Mutating a minibinder against UPF0434 protein GX100_03340

Target sequence: MMINDGLLKILACPACHESVRVEGEKIVCTGCGRRYPIRDGIPIMLLDEAELPGEGPSGAAGASTDPDTETKVS

Starting binder, 93 residues: SRRVKRRLIRRVRRLLRTARESSGEAAREAKRQLRTILRALAASKGGGAVFIQFENLENYDFSEEDERLLARIIERQVERLPEEAEAALRALQ

Predicted complex (target, then binder):
Amino acid sequence: MMINDGLLKILACPACHESVRVEGEKIVCTGCGRRYPIRDGIPIMLLDEAELPGEGPSGAAGASTDPDTETKVS
Amino acid sequence: SRRVKRRLIRRVRRLLRTARESSGEAAREAKRQLRTILRALAASKGGGAVFIQFENLENYDFSEEDERLLARIIERQVERLPEEAEAALRALQ
Repeated sequence: MMINDGLLKILACPACHESVRVEGEKIVCTGCGRRYPIRDGIPIMLLDEAELPGEGPSGAAGASTDPDTETKVS
Repeated sequence: SRRVKRRLIRRVRRLLRTARESSGEAAREAKRQLRTILRALAASKGGGAVFIQFENLENYDFSEEDERLLARIIERQVERLPEEAEAALRALQ
């Protein structure tokens, strides 16, 4: 079952009430970046099921890897 | 209990259908009642908080498939309600 754009405009992030979008198998808040699972084609838009944006791609991959990225650890 | 939750879910499904199939005041009344229920769900502890932008609902002519999906989303929230919140939501019916 595909969630269309019209339905997405009806839904809002439970945390910040901003609009949401579909990214892969997740509903992602465009305001706070919280990510909600889609299970059996059903968005699970509950605060305790959300993944916070701080655990996303911007921080995790670069923090523990090579120094050739010029990121100073200390 | 499950019985209170099932009655609420049936009412939500009926309101969604009325909002989709009706026009004028009947549809507006159904959307108003849905807003009241959903705001109570959002305020309840442990129930989560799907939030519907009802301004967009009034402007969106949603399909039968959309109705079913919205009902399932709301059903998941109702299923997660603690027992004490059920009494408050029962008063809304």

The site on the target had two main parts. One ran from a short helix carrying L7, K9 and I10 into the loop from L11 to H17. The other covered the largely hydrophobic stretch from I42 to L46 and the acidic D48 and E49. The binder initially met the first mainly with a loop at positions 49 to 53, and the second with its fourth helix. All structures and binding effects here are computed estimates that would need checking by experiment. Each step mutated the parent sequence, meaning the best design up to that point.

What A49→F + F51→Y did to predicted binding, relative to the parent sequence, was essentially nothing. In the binder's loop, A49 had rested on target P14, while the larger phenylalanine only grazed P14, M45 and L46. Y51 kept the backbone hydrogen bond to target A12 and the packing on A12 and H17, so its hydroxyl added no evident contact.

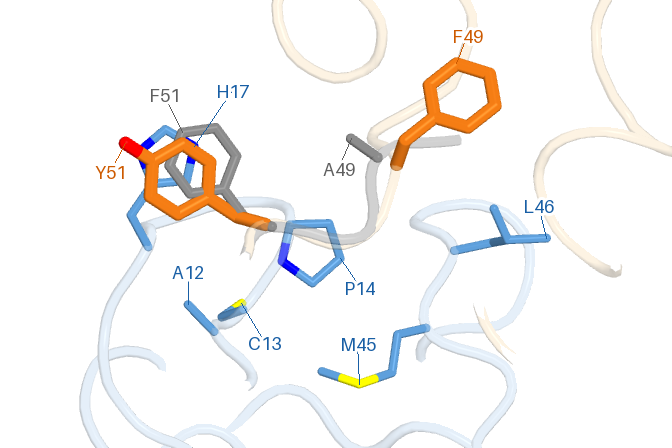
A49→F + F51→Y near target A12, P14 and H17, with old side chains gray, new ones orange and target residues blue. Each close-up shows one of several predicted models, with close polar atoms joined by dashes; only those that persist from model to model count as bonds in the text.

In the Y60→F variant, the binder's modelled hold on the target was about unchanged. Removing the hydroxyl cost this loop residue its hydrogen bond to target N4, but the ring stayed against G6 and I10 and also reached K9. That bond seemed dispensable.

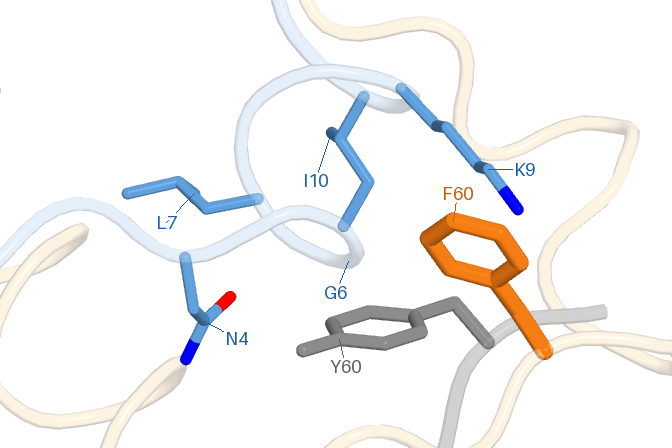
Y60→F beside target N4, G6, K9 and I10.

The L70→H + R72→Q variant gave a large predicted loss of affinity. These fourth-helix residues had lain against target L7 and I42 respectively, and the mutant could not be placed reliably. A polar histidine plausibly suited the greasy L7 surface poorly, though the two mutations were not separated.

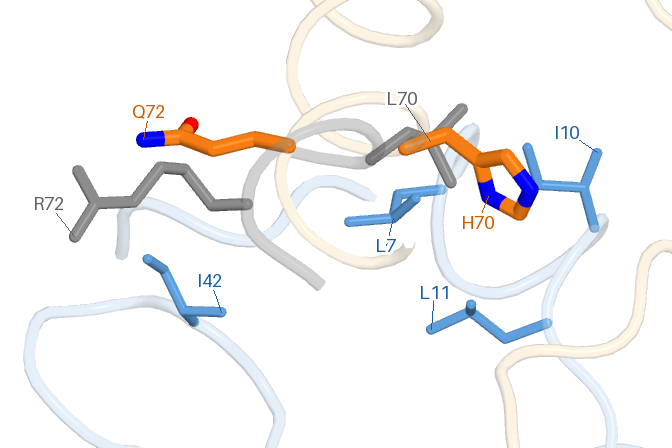
L70→H + R72→Q with target L7, I10, L11 and I42.

In the presence of Q53→M + Y60→I + L69→F, predicted binding was diminished. Q53 had made a backbone bond to target I10, Y60 had covered G6 and I10, and L69 had nestled among I3, L7, I42 and P43. A rigid ring may have crowded that last spot, but with no dependable structure the cause stayed open.

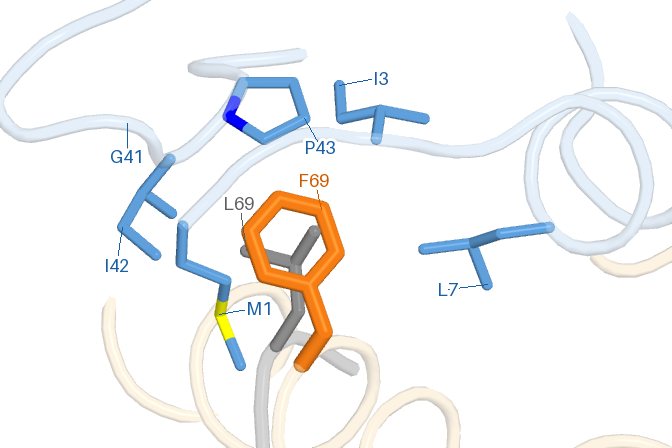
L69→F among target I3, L7, I42 and P43.

F51→A was predicted to be about indistinguishable from the parent sequence. Alanine preserved the backbone bond to target A12 and still touched A12 and H17. In this arrangement of the loop, the main chain apparently mattered more than the ring.

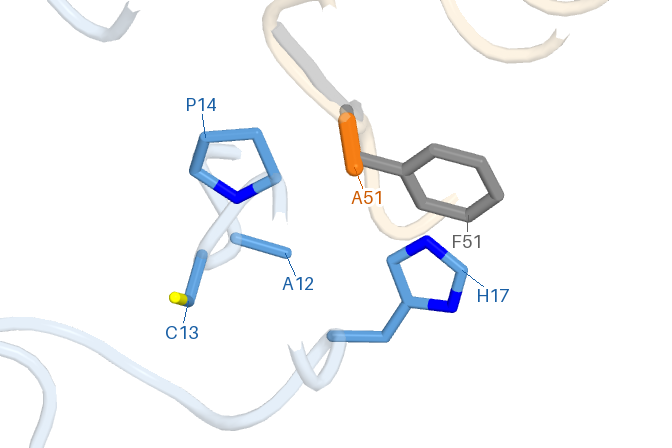
F51→A beside target A12, P14 and H17.

Under V50→I + N56→S + I73→M, computed affinity hardly moved. Position 50 lost its contact with target M45, and S56, in the third helix, touched I10 instead of bonding to the K9 backbone. M73 covered target L11 and P43 as isoleucine had, a reasonable exchange between hydrophobic side chains.

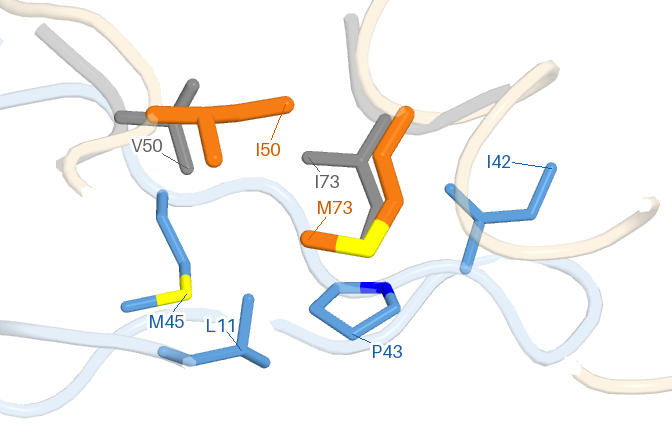
V50→I + I73→M near target L11, P43 and M45.

S44→A + F51→I + N56→K did essentially nothing to predicted binding. Binder position 44, in the second helix, had no lasting target contact either way, and I51 reproduced the phenylalanine's contacts. K56 gave up the bond to target K9 and merely brushed K9 and I10, with no net penalty in this combination.

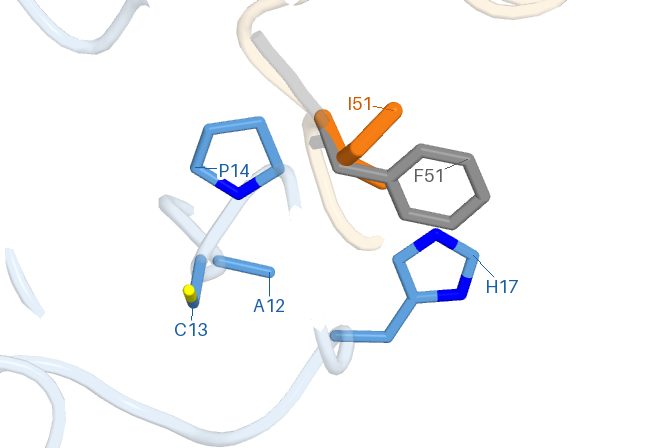
F51→I next to target A12, P14 and H17.

With I52→L, the binder's expected hold stayed about the same. Leucine kept target I10 and added L11, while binder L69 slipped off I3. Either aliphatic shape seemed acceptable here, and the starting design remained the parent sequence.

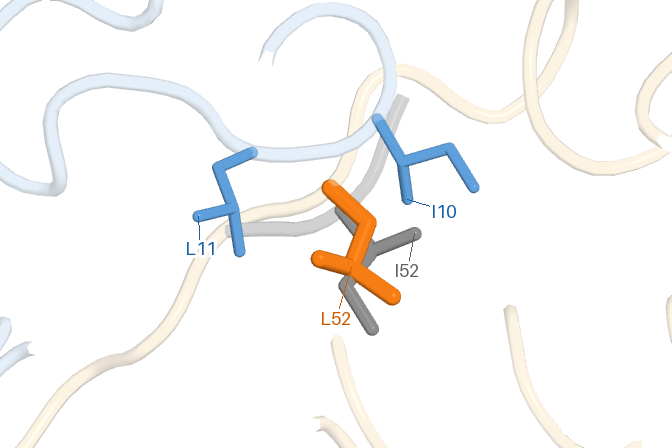
I52→L against target I10 and L11.

The V50→P variant gave a large predicted gain in affinity. Valine had leaned on target M45, whereas proline lay against H17 and hydrogen-bonded to it through its backbone. Binder A49 gained a backbone bond to target P14 and contact with H17, and binder K45 reached L46, although Y60 let go of N4, G6 and I10. Proline restricts the main chain, so it may have favored a loop shape that paired better with the target. This became the parent sequence.

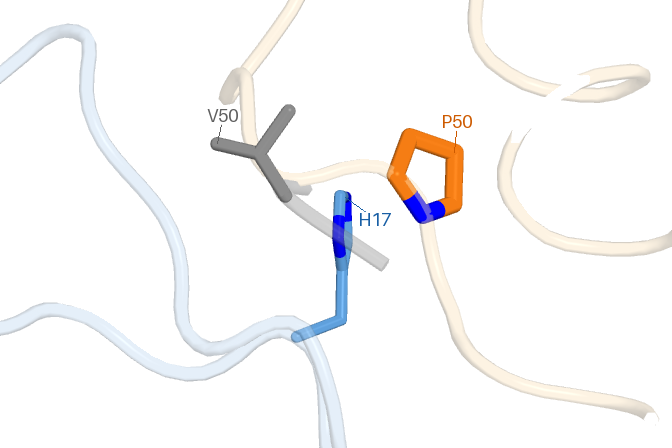
V50→P beside target H17, with the old binder laid onto the new pose.

In the presence of L69→P + I73→F, predicted binding fell sharply. L69 had covered target L7, I42 and P43, and I73 had covered P43 and M45, but the mutant had no trustworthy placement. Proline inside a helix removes a backbone hydrogen bond and tends to kink it, a likely problem here, though the bulky F73 could also have contributed.

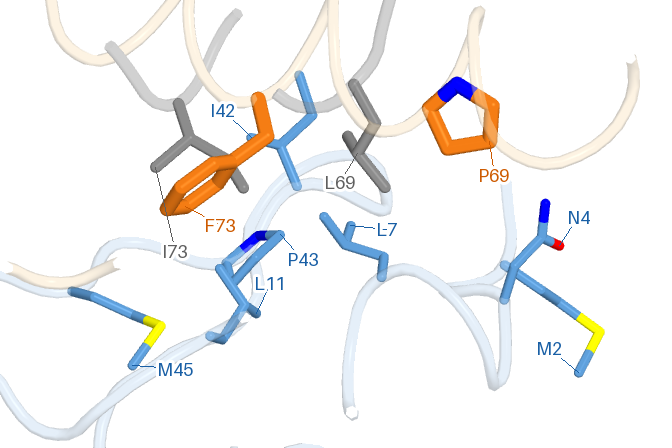
L69→P + I73→F near target L7, I42, P43 and M45.

L57→I + D66→A was modelled as looser than the parent sequence. I57, in the third helix, still touched target I10, and binder Q53 picked up H17. Alanine at 66, in the fourth helix, lost both the hydrogen bond to target N4 and the contact with L7, making it the likelier culprit.

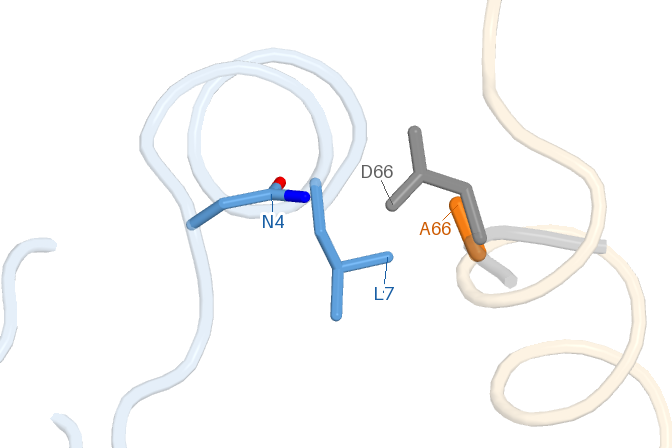
D66→A with target N4 and L7.

Under F51→L + I52→S + R76→K, computed affinity moved steeply downward. Since V50→P, F51 had been lying on target L11 and M45. Leucine shifted to I10 and L11 and lost the A12 backbone bond, while the small, polar S52 left I10 and only skimmed H17. K76 lost arginine's salt bridge to target D40 and its contact with I42, despite keeping the charge. Binder A49 also came away from P14, and new Y60 contacts with G6 and L7 evidently did not compensate.

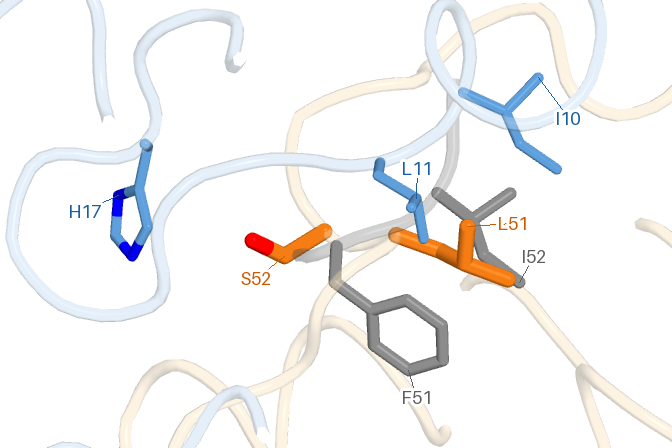
F51→L + I52→S near target I10, L11 and H17, with the old binder laid onto the new pose.

What F51→G + Q53→N + N56→R did to predicted binding was reduce it greatly. All three positions kept their bonds to the target backbone, at A12, I10 and K9 respectively, but shed their packing. Binder P50 and Q53 also lost their links to target H17, while Y60 returned to N4 and G6. Glycine may have loosened the loop as well as uncovering target L11 and M45, though it was not tested alone.

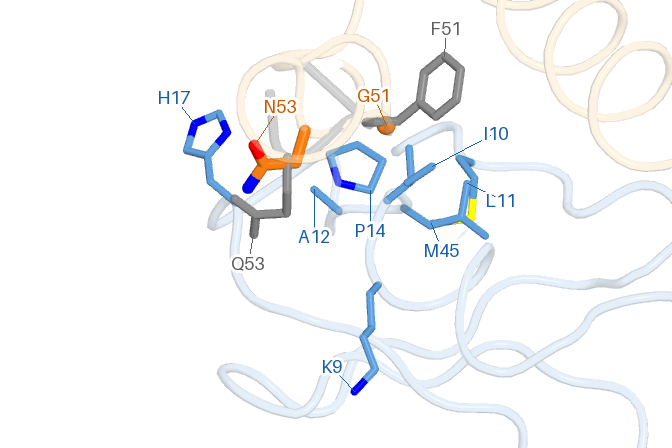
F51→G + Q53→N along target I10, L11, A12, H17 and M45.

In the A49→R + Q53→N variant, the binder's predicted hold was stronger. R49 kept the backbone bond to target P14 and the H17 contact, and added packing on P14 and a bond to the C16 backbone. The shorter N53 retained only its backbone bond to target I10, while binder I52 gained one to H17. A few packing contacts elsewhere lapsed. Both mutations were carried forward, with the credit unresolved, and the result suggested that N53 alone did not explain the previous loss.

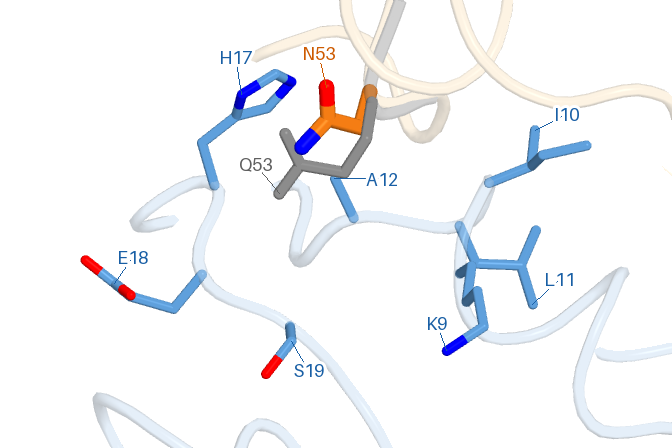
Q53→N near target I10, A12 and H17.

The N56→K variant gave a predicted loss of affinity. Lysine traded the bond to the target K9 backbone for contact with I10. Binder I52 and L57 both left I10, and I52 lost its H17 bond, although N53 and Y60 found new contacts. Lysine had been tolerated in an earlier combination, so asparagine's short polar side chain seemed to matter specifically with the remodelled loop.

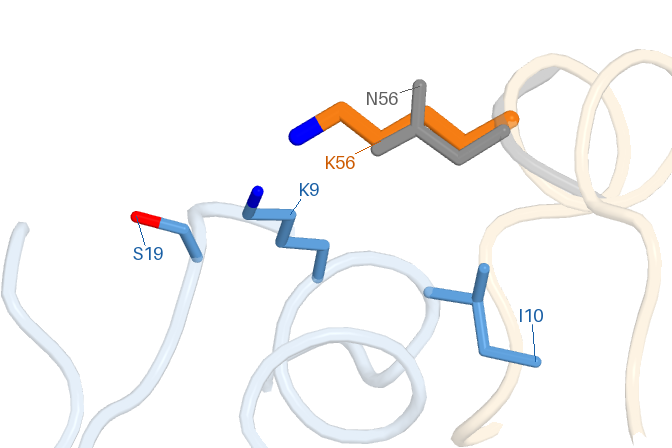
N56→K beside target K9 and I10.

In the presence of N56→K + E65→N, modelled binding was again diminished. K56 behaved as before, with the same losses at binder I52 and L57. E65, in the fourth helix, had only grazed target N4, and asparagine made no lasting contact. The lysine was probably enough to explain the result.

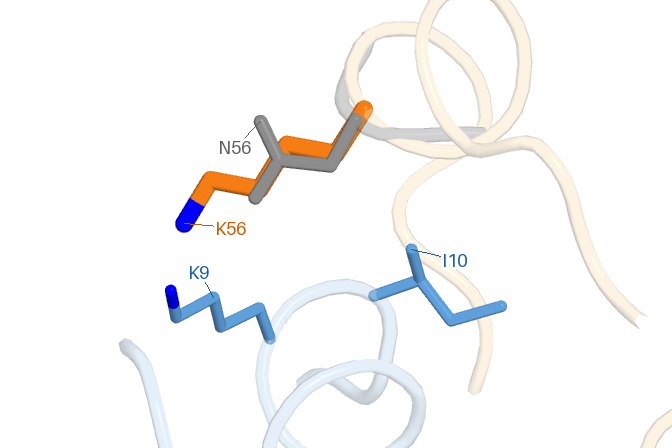
N56→K with target K9 and I10.

I52→V + D61→E + L69→M was predicted to be tighter than the parent sequence. V52 kept the contact with target I10 and the backbone bond to H17, and loop position 61 stayed off the target. M69 still covered target L7, I42 and P43 but no longer M1. Flexible methionine may have fitted more comfortably, but the contacts did not explain the gain. All three were carried forward.

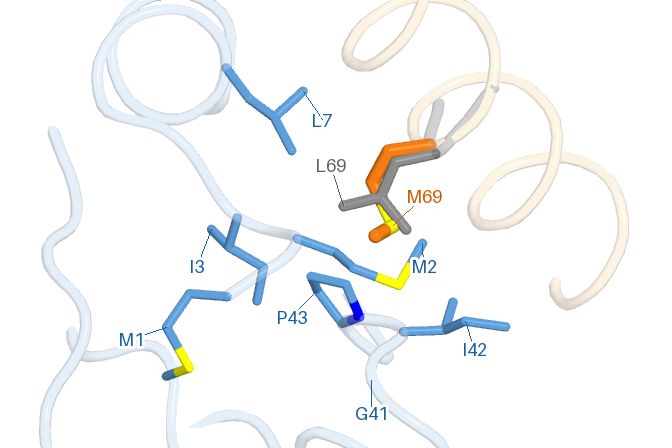
L69→M among target M1, L7, I42 and P43.

Under V52→T + N53→V, expected affinity dropped a long way. Threonine, valine's polar lookalike, moved from target I10 to L11 and lost the H17 bond. V53 lay on target A12 and H17 without the I10 backbone bond. Binder R49, P50 and E65 also lost their bonds to target P14, H17 and N4 respectively, suggesting that the loop had slipped out of register.

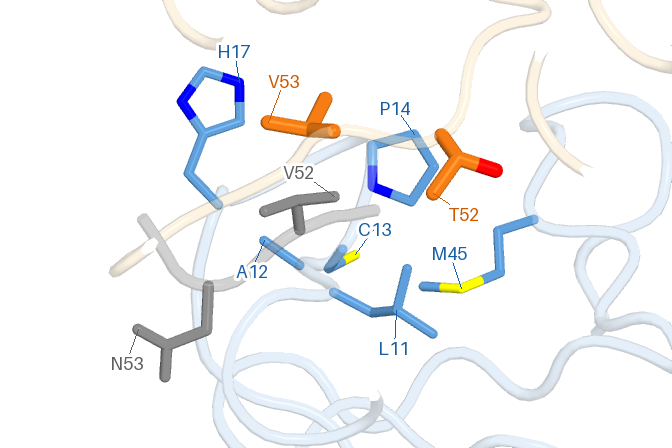
V52→T + N53→V near target L11, A12 and H17, with the old binder laid onto the new pose.

The best design overall carried A49→R + V50→P + I52→V + Q53→N + D61→E + L69→M. It was predicted to bind far better than the start, with a confidently modelled interface.

Final sequence: SRRVKRRLIRRVRRLLRTARESSGEAAREAKRQLRTILRALAASKGGGRPFVNFENLENYEFSEEDERMLARIIERQVERLPEEAEAALRALQ

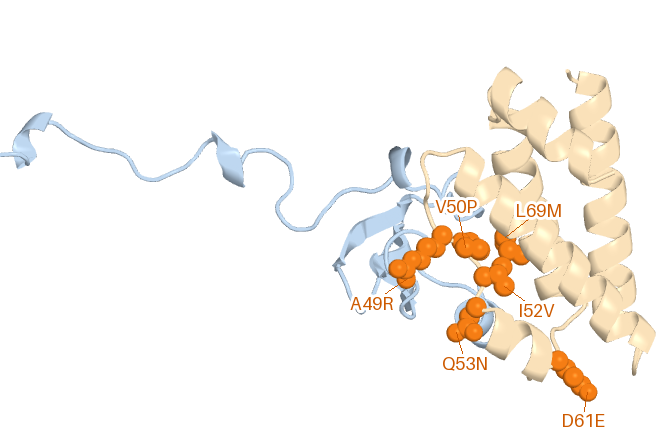
The whole final complex, with the target pale blue, the binder pale orange and side chains that differ from the start as orange spheres.

For this target, the predictions favored a binder loop whose main chain bonded to the target: R49 to P14, F51 to A12, N53 to I10, and P50 and V52 to H17. Proline at 50 was the one large improvement traced to a single mutation. With it in place, the favored designs had phenylalanine at 51 over target L11 and M45, an aliphatic residue at 52 against I10, and asparagine at 56 bonded to the K9 backbone.

On the fourth helix, they favored hydrophobic M69, L70 and I73 over target L7, I10, I42, P43 and M45. Polar residues lined the edges, with E65 and D66 by target N4 and L7, Q77 bonded to the M45 backbone, and R76 and R80 paired with D40 and E49. The clearest single thing to avoid was lysine at 56 once the loop was remodelled. The predictions also argued against polar residues at 52 or 70, glycine at 51, alanine at 66 and proline at 69, though those were seen only alongside other mutations.